The target was a bacterial DUF960 domain-containing protein: MEQTSRSLFPLVNIWLDETPTSFTHAFLERLDYEWMIEIVNPYPIPIMETKEFILNISIEQADGMTFSSIPIESYNIEVGNEFTIYRFHMYPPA

The starting nanobody, numbered sequentially along its chain, was: EVQLVESGGGLVQAGGSLRLSCAASGFISDDDLMGWYRQAPGKQRVVVASIFGRDYTEYPDSVKGRFTISRDNAKNTVYLQMNSLKPEDTAVYYCAKLRPFEEGFLHWGQGTQVTVSS

Here is the predicted structure of the unmutated complex.
């Protein structure tokens, strides 16, 4: 089986708008012009009556590297039978 | 399309061991996360072990030190070694493949029953 050379990083800690978020699995993919984060079963989601969107994400990679308060450009939600998946898109941090 | 077949479940007394196997019909690459999940009656399916790439593994505290996931890429097979089994480990165990960032990324096997008697 071929092996890819993608910049794909398992995540061990996530904060959505400063809220610590549990999850089943989470990954960061680093592309030259875009970072993407996929989170399976994130909880809790910091959405409330006066706040409709998640605005920032902080992460810790399995290798210990951290990035704080990355602005989220967009995200989508896929709801499946056993898992709910959030996929976030952002510009690479400076 | 990947098909996954779990085997190795059964009835075992508390303190015993079982080894589960998950045979995949398709290729499994280093970009795939392979995992073992379990579902007890009336509960949601939860992760008990995962392996990403060659040797990045994760376990919840409830099984850490007792369960070990491994893979044999030459055989397209993933294993779960379960030691020091407890009655609360009783569940149907499922193998799954996840390719991060792909639509429809979870593929499940049929499951294999593990029953731990006290």
């Amino acid at each position: 089986m071929e092996q890819t050379s993608r910049s794909l990083f398992p995540l061990v800690n996530i904060w959505l708008d400063e809220t610590p978020t549990s999850f089943t699995h989470a990954f960061l993919e680093r592309l030259d012009y875009e970072w993407m984060i996929e989170i399976v079963n994130p909880y809790p989601i910091p959405i409330m009556e006066t706040k409709e969107f998640i605005l920032n994400i902080s992460i810790e990679q399995a290798d210990g590297m951290t990035f704080s308060s990355i602005p989220i450009e967009s995200y989508n939600i896929e709801v499946g039978n056993e898992f709910t998946i959030y996929r976030f898109h952002m510009y690479p941090p400076a | 399309e990947v098909q996954l077949v779990e085997s190795g479940g059964g009835l075992v007394q508390a303190g015993g061991s079982l080894r589960l196997s998950c045979a995949a019909s398709g290729f499994i690459s280093d970009d795939d996360l392979m995992g073992w999940y379990r579902q007890a009656p009336g509960k949601q399916r939860v992760v008990v072990a995962s392996i990403f790439g060659r040797d990045y593994t994760e376990y919840p505290d409830s099984v850490k030190g007792r369960f070990t996931i491994s893979r044999d890429n030459a055989k397209n097979t993933v294993y779960l070694q379960m030691n020091s089994l407890k009655p609360e480990d009783t569940a149907v165990y499922y193998c799954a493949k996840l390719r991060p960032f792909e639509e429809g990324f979870l593929h499940w096997g049929q499951g294999t029953q593990v029953t731990v008697s006290s």

All structures and binding effects here were computed, and only experiments could confirm them.

The first mutant of the nanobody was Asp31Ile + Tyr56Met. Asp31 in CDR1 had rested against target Thr4, and Tyr56 in CDR2 against target Pro10 and Ala62. The pair was predicted to weaken binding, so the starting sequence remained the working design. No reliable binding position emerged. Aromatic rings often stack well on proline, and losing that arrangement may have mattered.

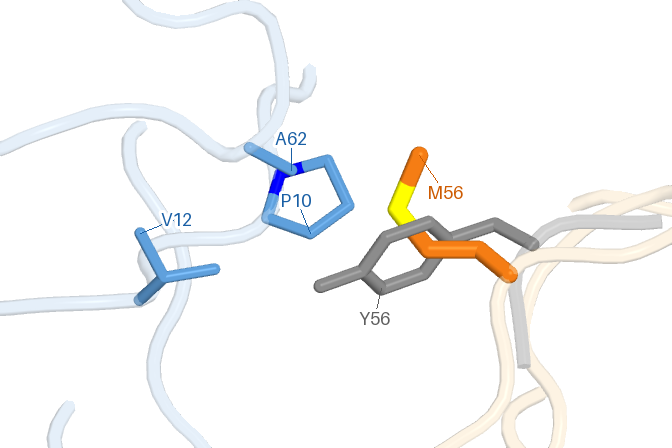
Tyr56Met is shown beside target Pro10, Val12 and Ala62, with the old side chain gray, the new one orange and target residues blue. The close-ups each come from a single predicted structure, whose polar contacts are dashed; the text goes by what most predictions agree on, which may be fewer bonds.

Phe27Met + Glu103Arg changed binder Phe27 in CDR1, which had no lasting target contact, and Glu103 in CDR3, which grazed target Glu78 and Arg87. Judged against the working design, the mutant showed about the same predicted binding and was not kept. Met27 made no consistent contact either. Arg103 lay near the like charge of target Arg87, a repulsion perhaps softened by water at the edge of the interface.

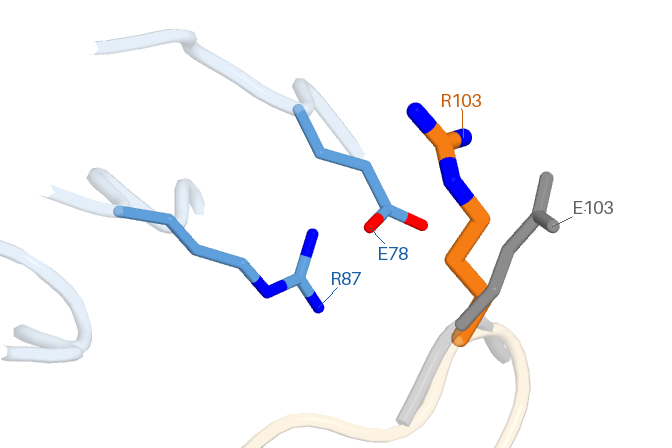
Glu103Arg is shown with target Glu78 and Arg87.

Leu98Tyr + Glu103Pro altered CDR3, where Leu98 had only brushed target His25, Phe27, Glu38 and Val40, and Glu103 had skimmed target Glu78 and Arg87. Applied to the working design, the swaps favored modelled binding, and both were carried forward. Tyr98 settled against target His25, Phe27 and Val40 and hydrogen-bonded to target Glu38. Its longer reach and hydroxyl probably explained the gain, although Pro103, which made no lasting contact, may have stiffened the loop.

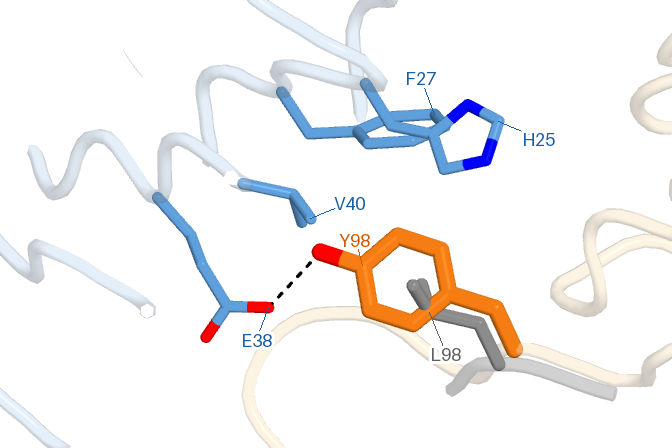
Leu98Tyr is shown with target His25, Phe27, Glu38 and Val40.

Leu33Asp + Tyr56Val replaced a CDR1 leucine lying on target His25 and Phe27, and the tyrosine on target Pro10 and Ala62. This mutant behaved in the prediction as a severely compromised binder. It could not be placed with confidence. Burying a charge against target Phe27 would likely have been costly, and valine offered less surface than tyrosine.

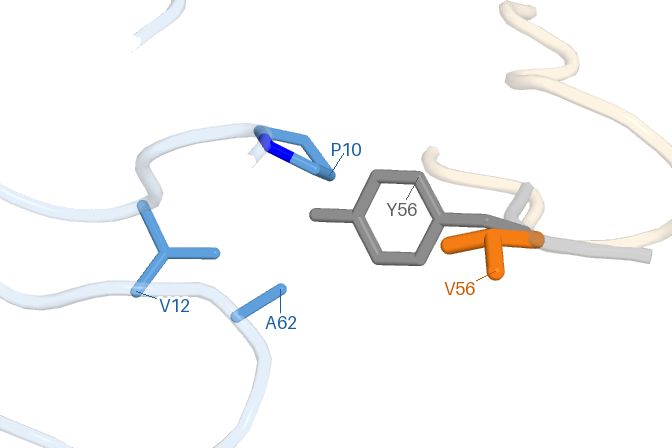
Tyr56Val is overlaid on the earlier design's pose, with target Pro10, Val12 and Ala62.

Tyr56Lys + Tyr98Ala exchanged two rings, the first touching target Pro10 and Ala62, the second target His25, Phe27, Glu38 and Val40. Grafting these swaps onto the working design greatly loosened its predicted grip. The mutant had no dependable orientation, plausibly because two separate patches had lost their aromatic partners at once.

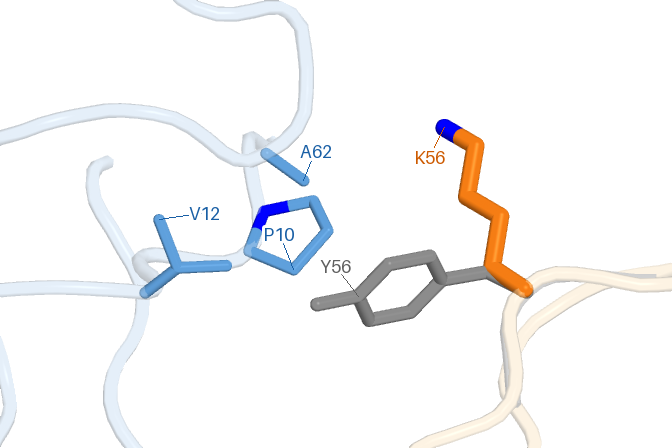
Tyr56Lys is overlaid on the earlier design's pose, with target Pro10, Val12 and Ala62.

Tyr56Val + Pro100Phe changed the tyrosine on target Pro10 and Ala62 together with a CDR3 proline on target Phe27. Relative to the working design, computed binding was far worse. The new contacts could not be established. Phenylalanine may have crowded the site or reshaped the loop, but its effect was inseparable from that of Val56.

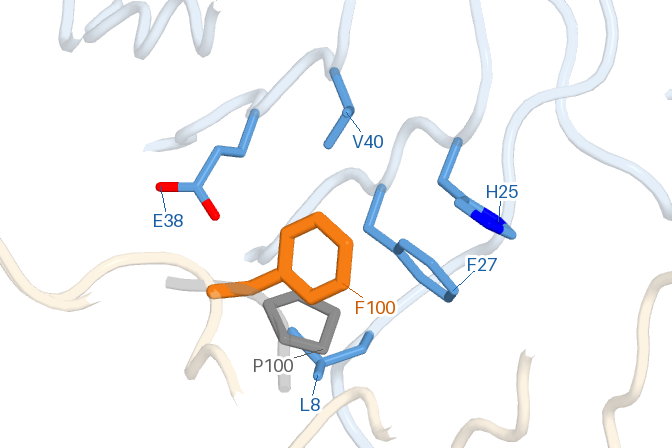
Pro100Phe is shown with target Leu8, His25, Phe27, Glu38 and Val40.

Next came Glu58Trp + Phe101Asp. Glu58 in CDR2 had scarcely reached target Leu11 and Val12, whereas Phe101 in CDR3 had nestled among target Leu8, Phe27, Leu28, Glu29, Met36, Ile37 and Glu38, with a backbone hydrogen bond to that Glu38. The swaps were expected to weaken binding sharply. No convincing complex resulted. Aspartate probably suited this pocket poorly, bringing negative charge among nonpolar side chains and two glutamates.

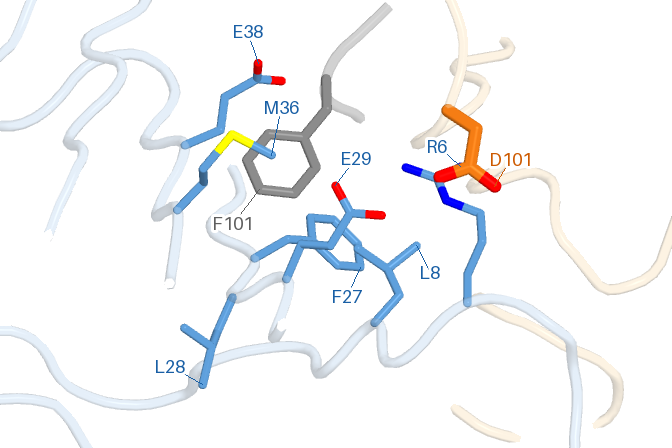
Phe101Asp is overlaid on the earlier design's pose, with target Arg6, Leu8, Phe27, Leu28, Glu29, Met36 and Glu38.

Tyr98Leu + Pro100Ile replaced the tyrosine spanning target His25, Phe27, Glu38 and Val40, and the proline on target Phe27. Judged against the working design, the pair conferred much diminished predicted binding. Ile100 lay against target Leu8 and Phe27, but Leu98 merely grazed target His25 and Val40, and the hydrogen bond was gone. This suggested that Tyr98 mattered, though proline's rigidity may also have been missed.

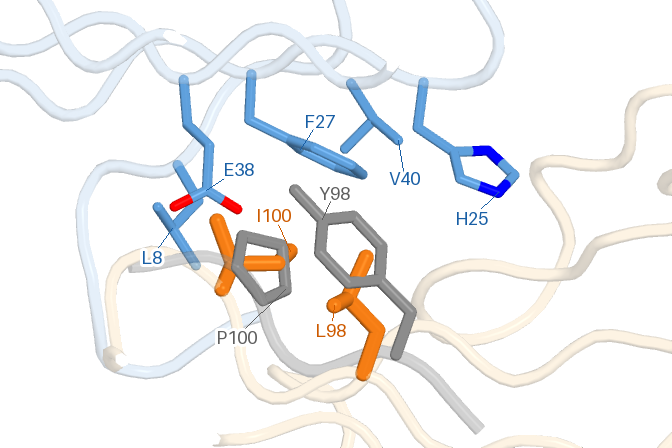
Tyr98Leu and Pro100Ile are shown with target Leu8, His25, Phe27, Glu38 and Val40.

Phe101Met + Phe105Gly changed two CDR3 rings, the first in the pocket around target Leu28 and Met36, the second on target Ile85. Applied to the working design, the pair favored computed binding, and both swaps joined Tyr98 and Pro103. Met101 kept the same pocket neighbors and the backbone hydrogen bond, while Gly105 had no persistent contact. The contacts alone did not explain the gain. Flexible methionine may have fitted more comfortably, or glycine may have relaxed the loop.

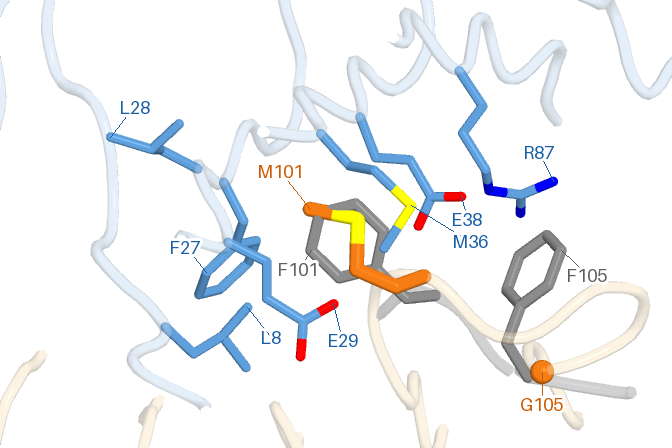
Phe101Met and Phe105Gly are shown with target Leu8, Phe27, Leu28, Glu29, Met36, Glu38 and Arg87.

Tyr98Val + Met101Phe replaced the tyrosine bonded to target Glu38 and returned phenylalanine to the pocket around target Met36. The mutant was modelled as a far poorer binder than the working design. Phe101 reproduced methionine's contacts, and binder Pro100 gained a backbone hydrogen bond to target Arg6, yet Val98 only brushed target His25. Valine's short reach was the likeliest main cause.

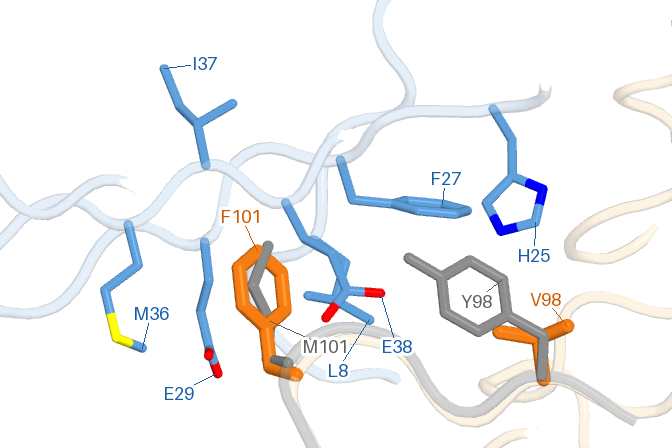
Tyr98Val and Met101Phe are shown with target Leu8, His25, Phe27, Glu29, Met36, Ile37 and Glu38.

Leu33Phe + Arg99Tyr put rings in place of the leucine on target His25 and Phe27 and a CDR3 arginine that lightly touched target Arg6 and Glu38. Grafted onto the working design, they loosened its expected grip considerably. The nanobody's placement became uncertain. Phe33 may have been too bulky beside the target's rings, although Tyr99 could also have contributed.

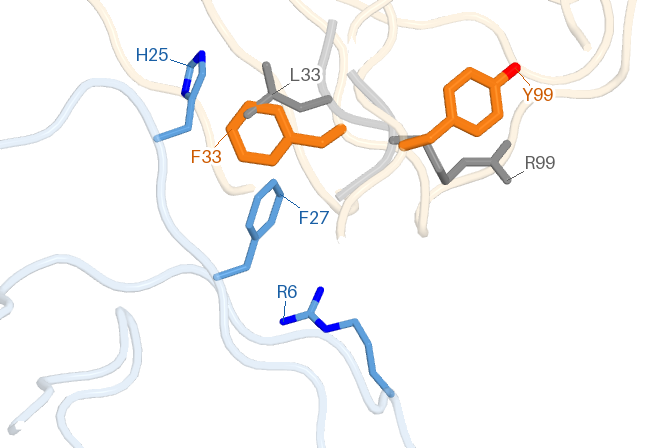
Leu33Phe and Arg99Tyr are shown with target Arg6, His25 and Phe27.

Phe52Gln + Tyr56His altered CDR2, where Phe52 had covered target Leu8, Pro10 and Phe27, and Tyr56 target Pro10 and Ala62. Predicted binding came out far worse than for the working design. Gln52 just reached target Phe27, and His56 held no stable contact. In the framework, binder Tyr37 lost touch with target Phe83, and binder Val47 with target Thr24. Smaller, more polar residues apparently failed to cover this nonpolar patch and let the nanobody shift.

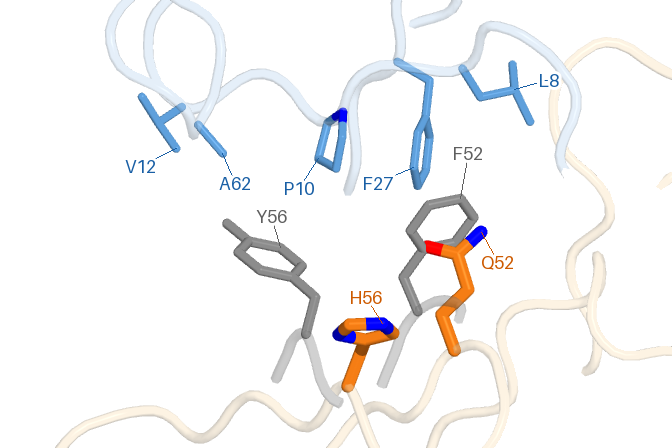
Phe52Gln and Tyr56His are shown with target Leu8, Pro10, Val12, Phe27 and Ala62.

Phe52Leu + Met101Lys exchanged the ring on target Leu8, Pro10 and Phe27, and the methionine in the pocket around target Met36. The prediction was that binding would weaken greatly. No trustworthy arrangement was found. Despite nearby target Glu29 and Glu38, burying lysine's charge probably cost too much, and Leu52 may have added to the loss.

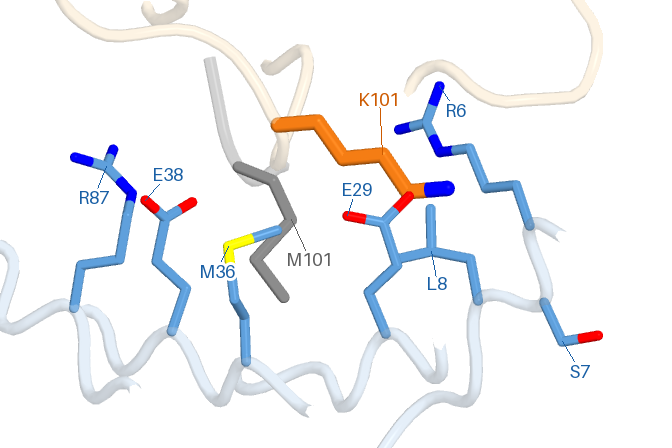
Met101Lys is overlaid on the earlier design's pose, with target Arg6, Ser7, Leu8, Glu29, Met36, Glu38 and Arg87.

Ser50Leu + Pro103Asn changed a CDR2 serine that skimmed target His25 and a proline in glancing contact with target Glu78 and Arg87. Judged against the working design, modelled binding was greatly diminished. No well-defined complex emerged, and such faint original contacts did not explain the loss. Leucine may have lacked room, or the loop may have become too mobile.

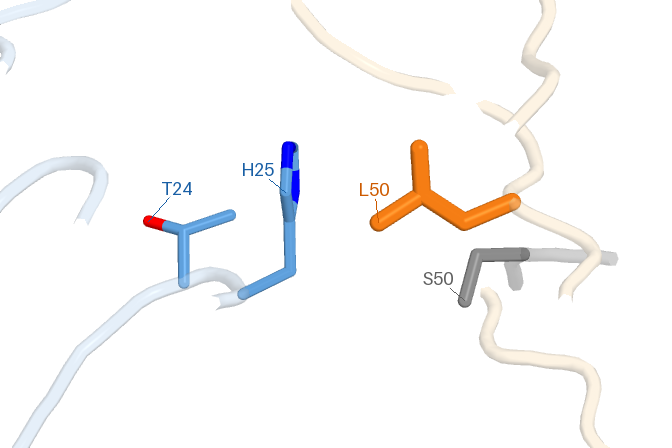
Ser50Leu is shown with target Thr24 and His25.

Ser50Asp + Tyr98Trp replaced the serine near target His25 and the tyrosine touching target His25, Phe27, Glu38 and Val40. Applied to the working design, the swaps strongly disfavored predicted binding. Asp50 hydrogen-bonded to target His25, binder Tyr37 reached target Thr24, and Trp98 lay on target His25, Val40 and Phe83. However, position 98 lost target Phe27 and its bond to target Glu38, and binder Arg45 lost a salt bridge to target Glu82. These losses presumably outweighed the gains.

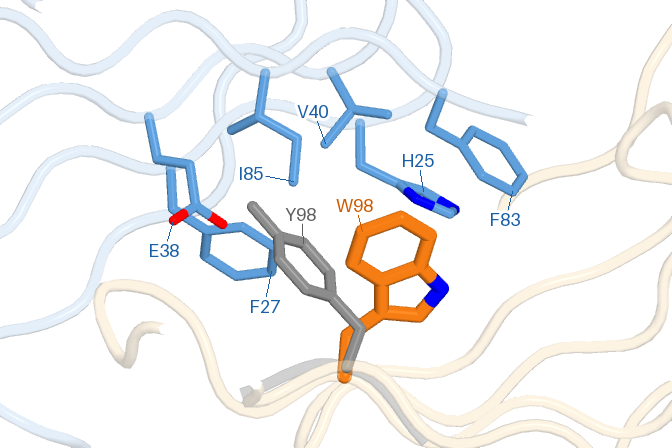
Tyr98Trp is shown with target His25, Phe27, Glu38, Val40, Phe83 and Ile85.

Leu33Val + Leu106His changed the leucine on target His25 and Phe27 and a CDR3 leucine on target Phe83. The mutant behaved as a compromised binder in the prediction. Val33 kept target Phe27 but not target His25, while His106 still met target Phe83. Shorter reach at 33, greater polarity at 106, or both could have been responsible.

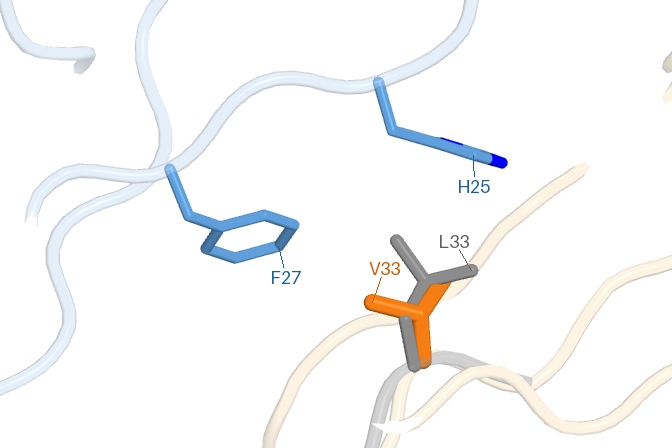
Leu33Val is shown with target His25 and Phe27.

The best design overall carried Leu98Tyr + Phe101Met + Glu103Pro + Phe105Gly, had a confidently modelled interface, and was predicted to bind far better than the start: EVQLVESGGGLVQAGGSLRLSCAASGFISDDDLMGWYRQAPGKQRVVVASIFGRDYTEYPDSVKGRFTISRDNAKNTVYLQMNSLKPEDTAVYYCAKYRPMEPGGLHWGQGTQVTVSS

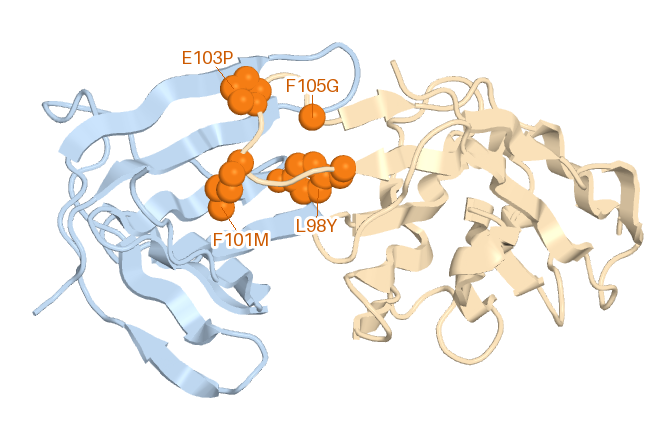
The whole final complex is shown with the target pale blue, the binder pale orange and side chains that differ from the start as orange spheres.

For this target, the predictions favored close, largely nonpolar coverage of its strands. In CDR3 they preferred tyrosine at 98, combining a ring with a hydrogen bond to target Glu38, over leucine, valine, alanine or tryptophan. Position 101 accepted hydrophobic methionine or phenylalanine, and the best loop combined Met101 with Pro100, Pro103 and Gly105.

Elsewhere on the binder they favored aromatic Phe52 and Tyr56 around target Pro10, with medium-sized Leu33 and small Ser50 by target His25. Binder Tyr37, Arg45, Val47, Leu106 and Trp108 covered target Thr24, His25, Glu82 and Phe83. A salt bridge from binder Asp31 to target Arg6 and a backbone hydrogen bond from binder Gly104 to target Glu78 completed the final interface.

The changes to avoid were charge at 33 or 101, loss of the large rings at 52, 56 or 98, and extra bulk at 33, 50 or 100. Because every mutant carried two swaps, each single-position preference remained an inference.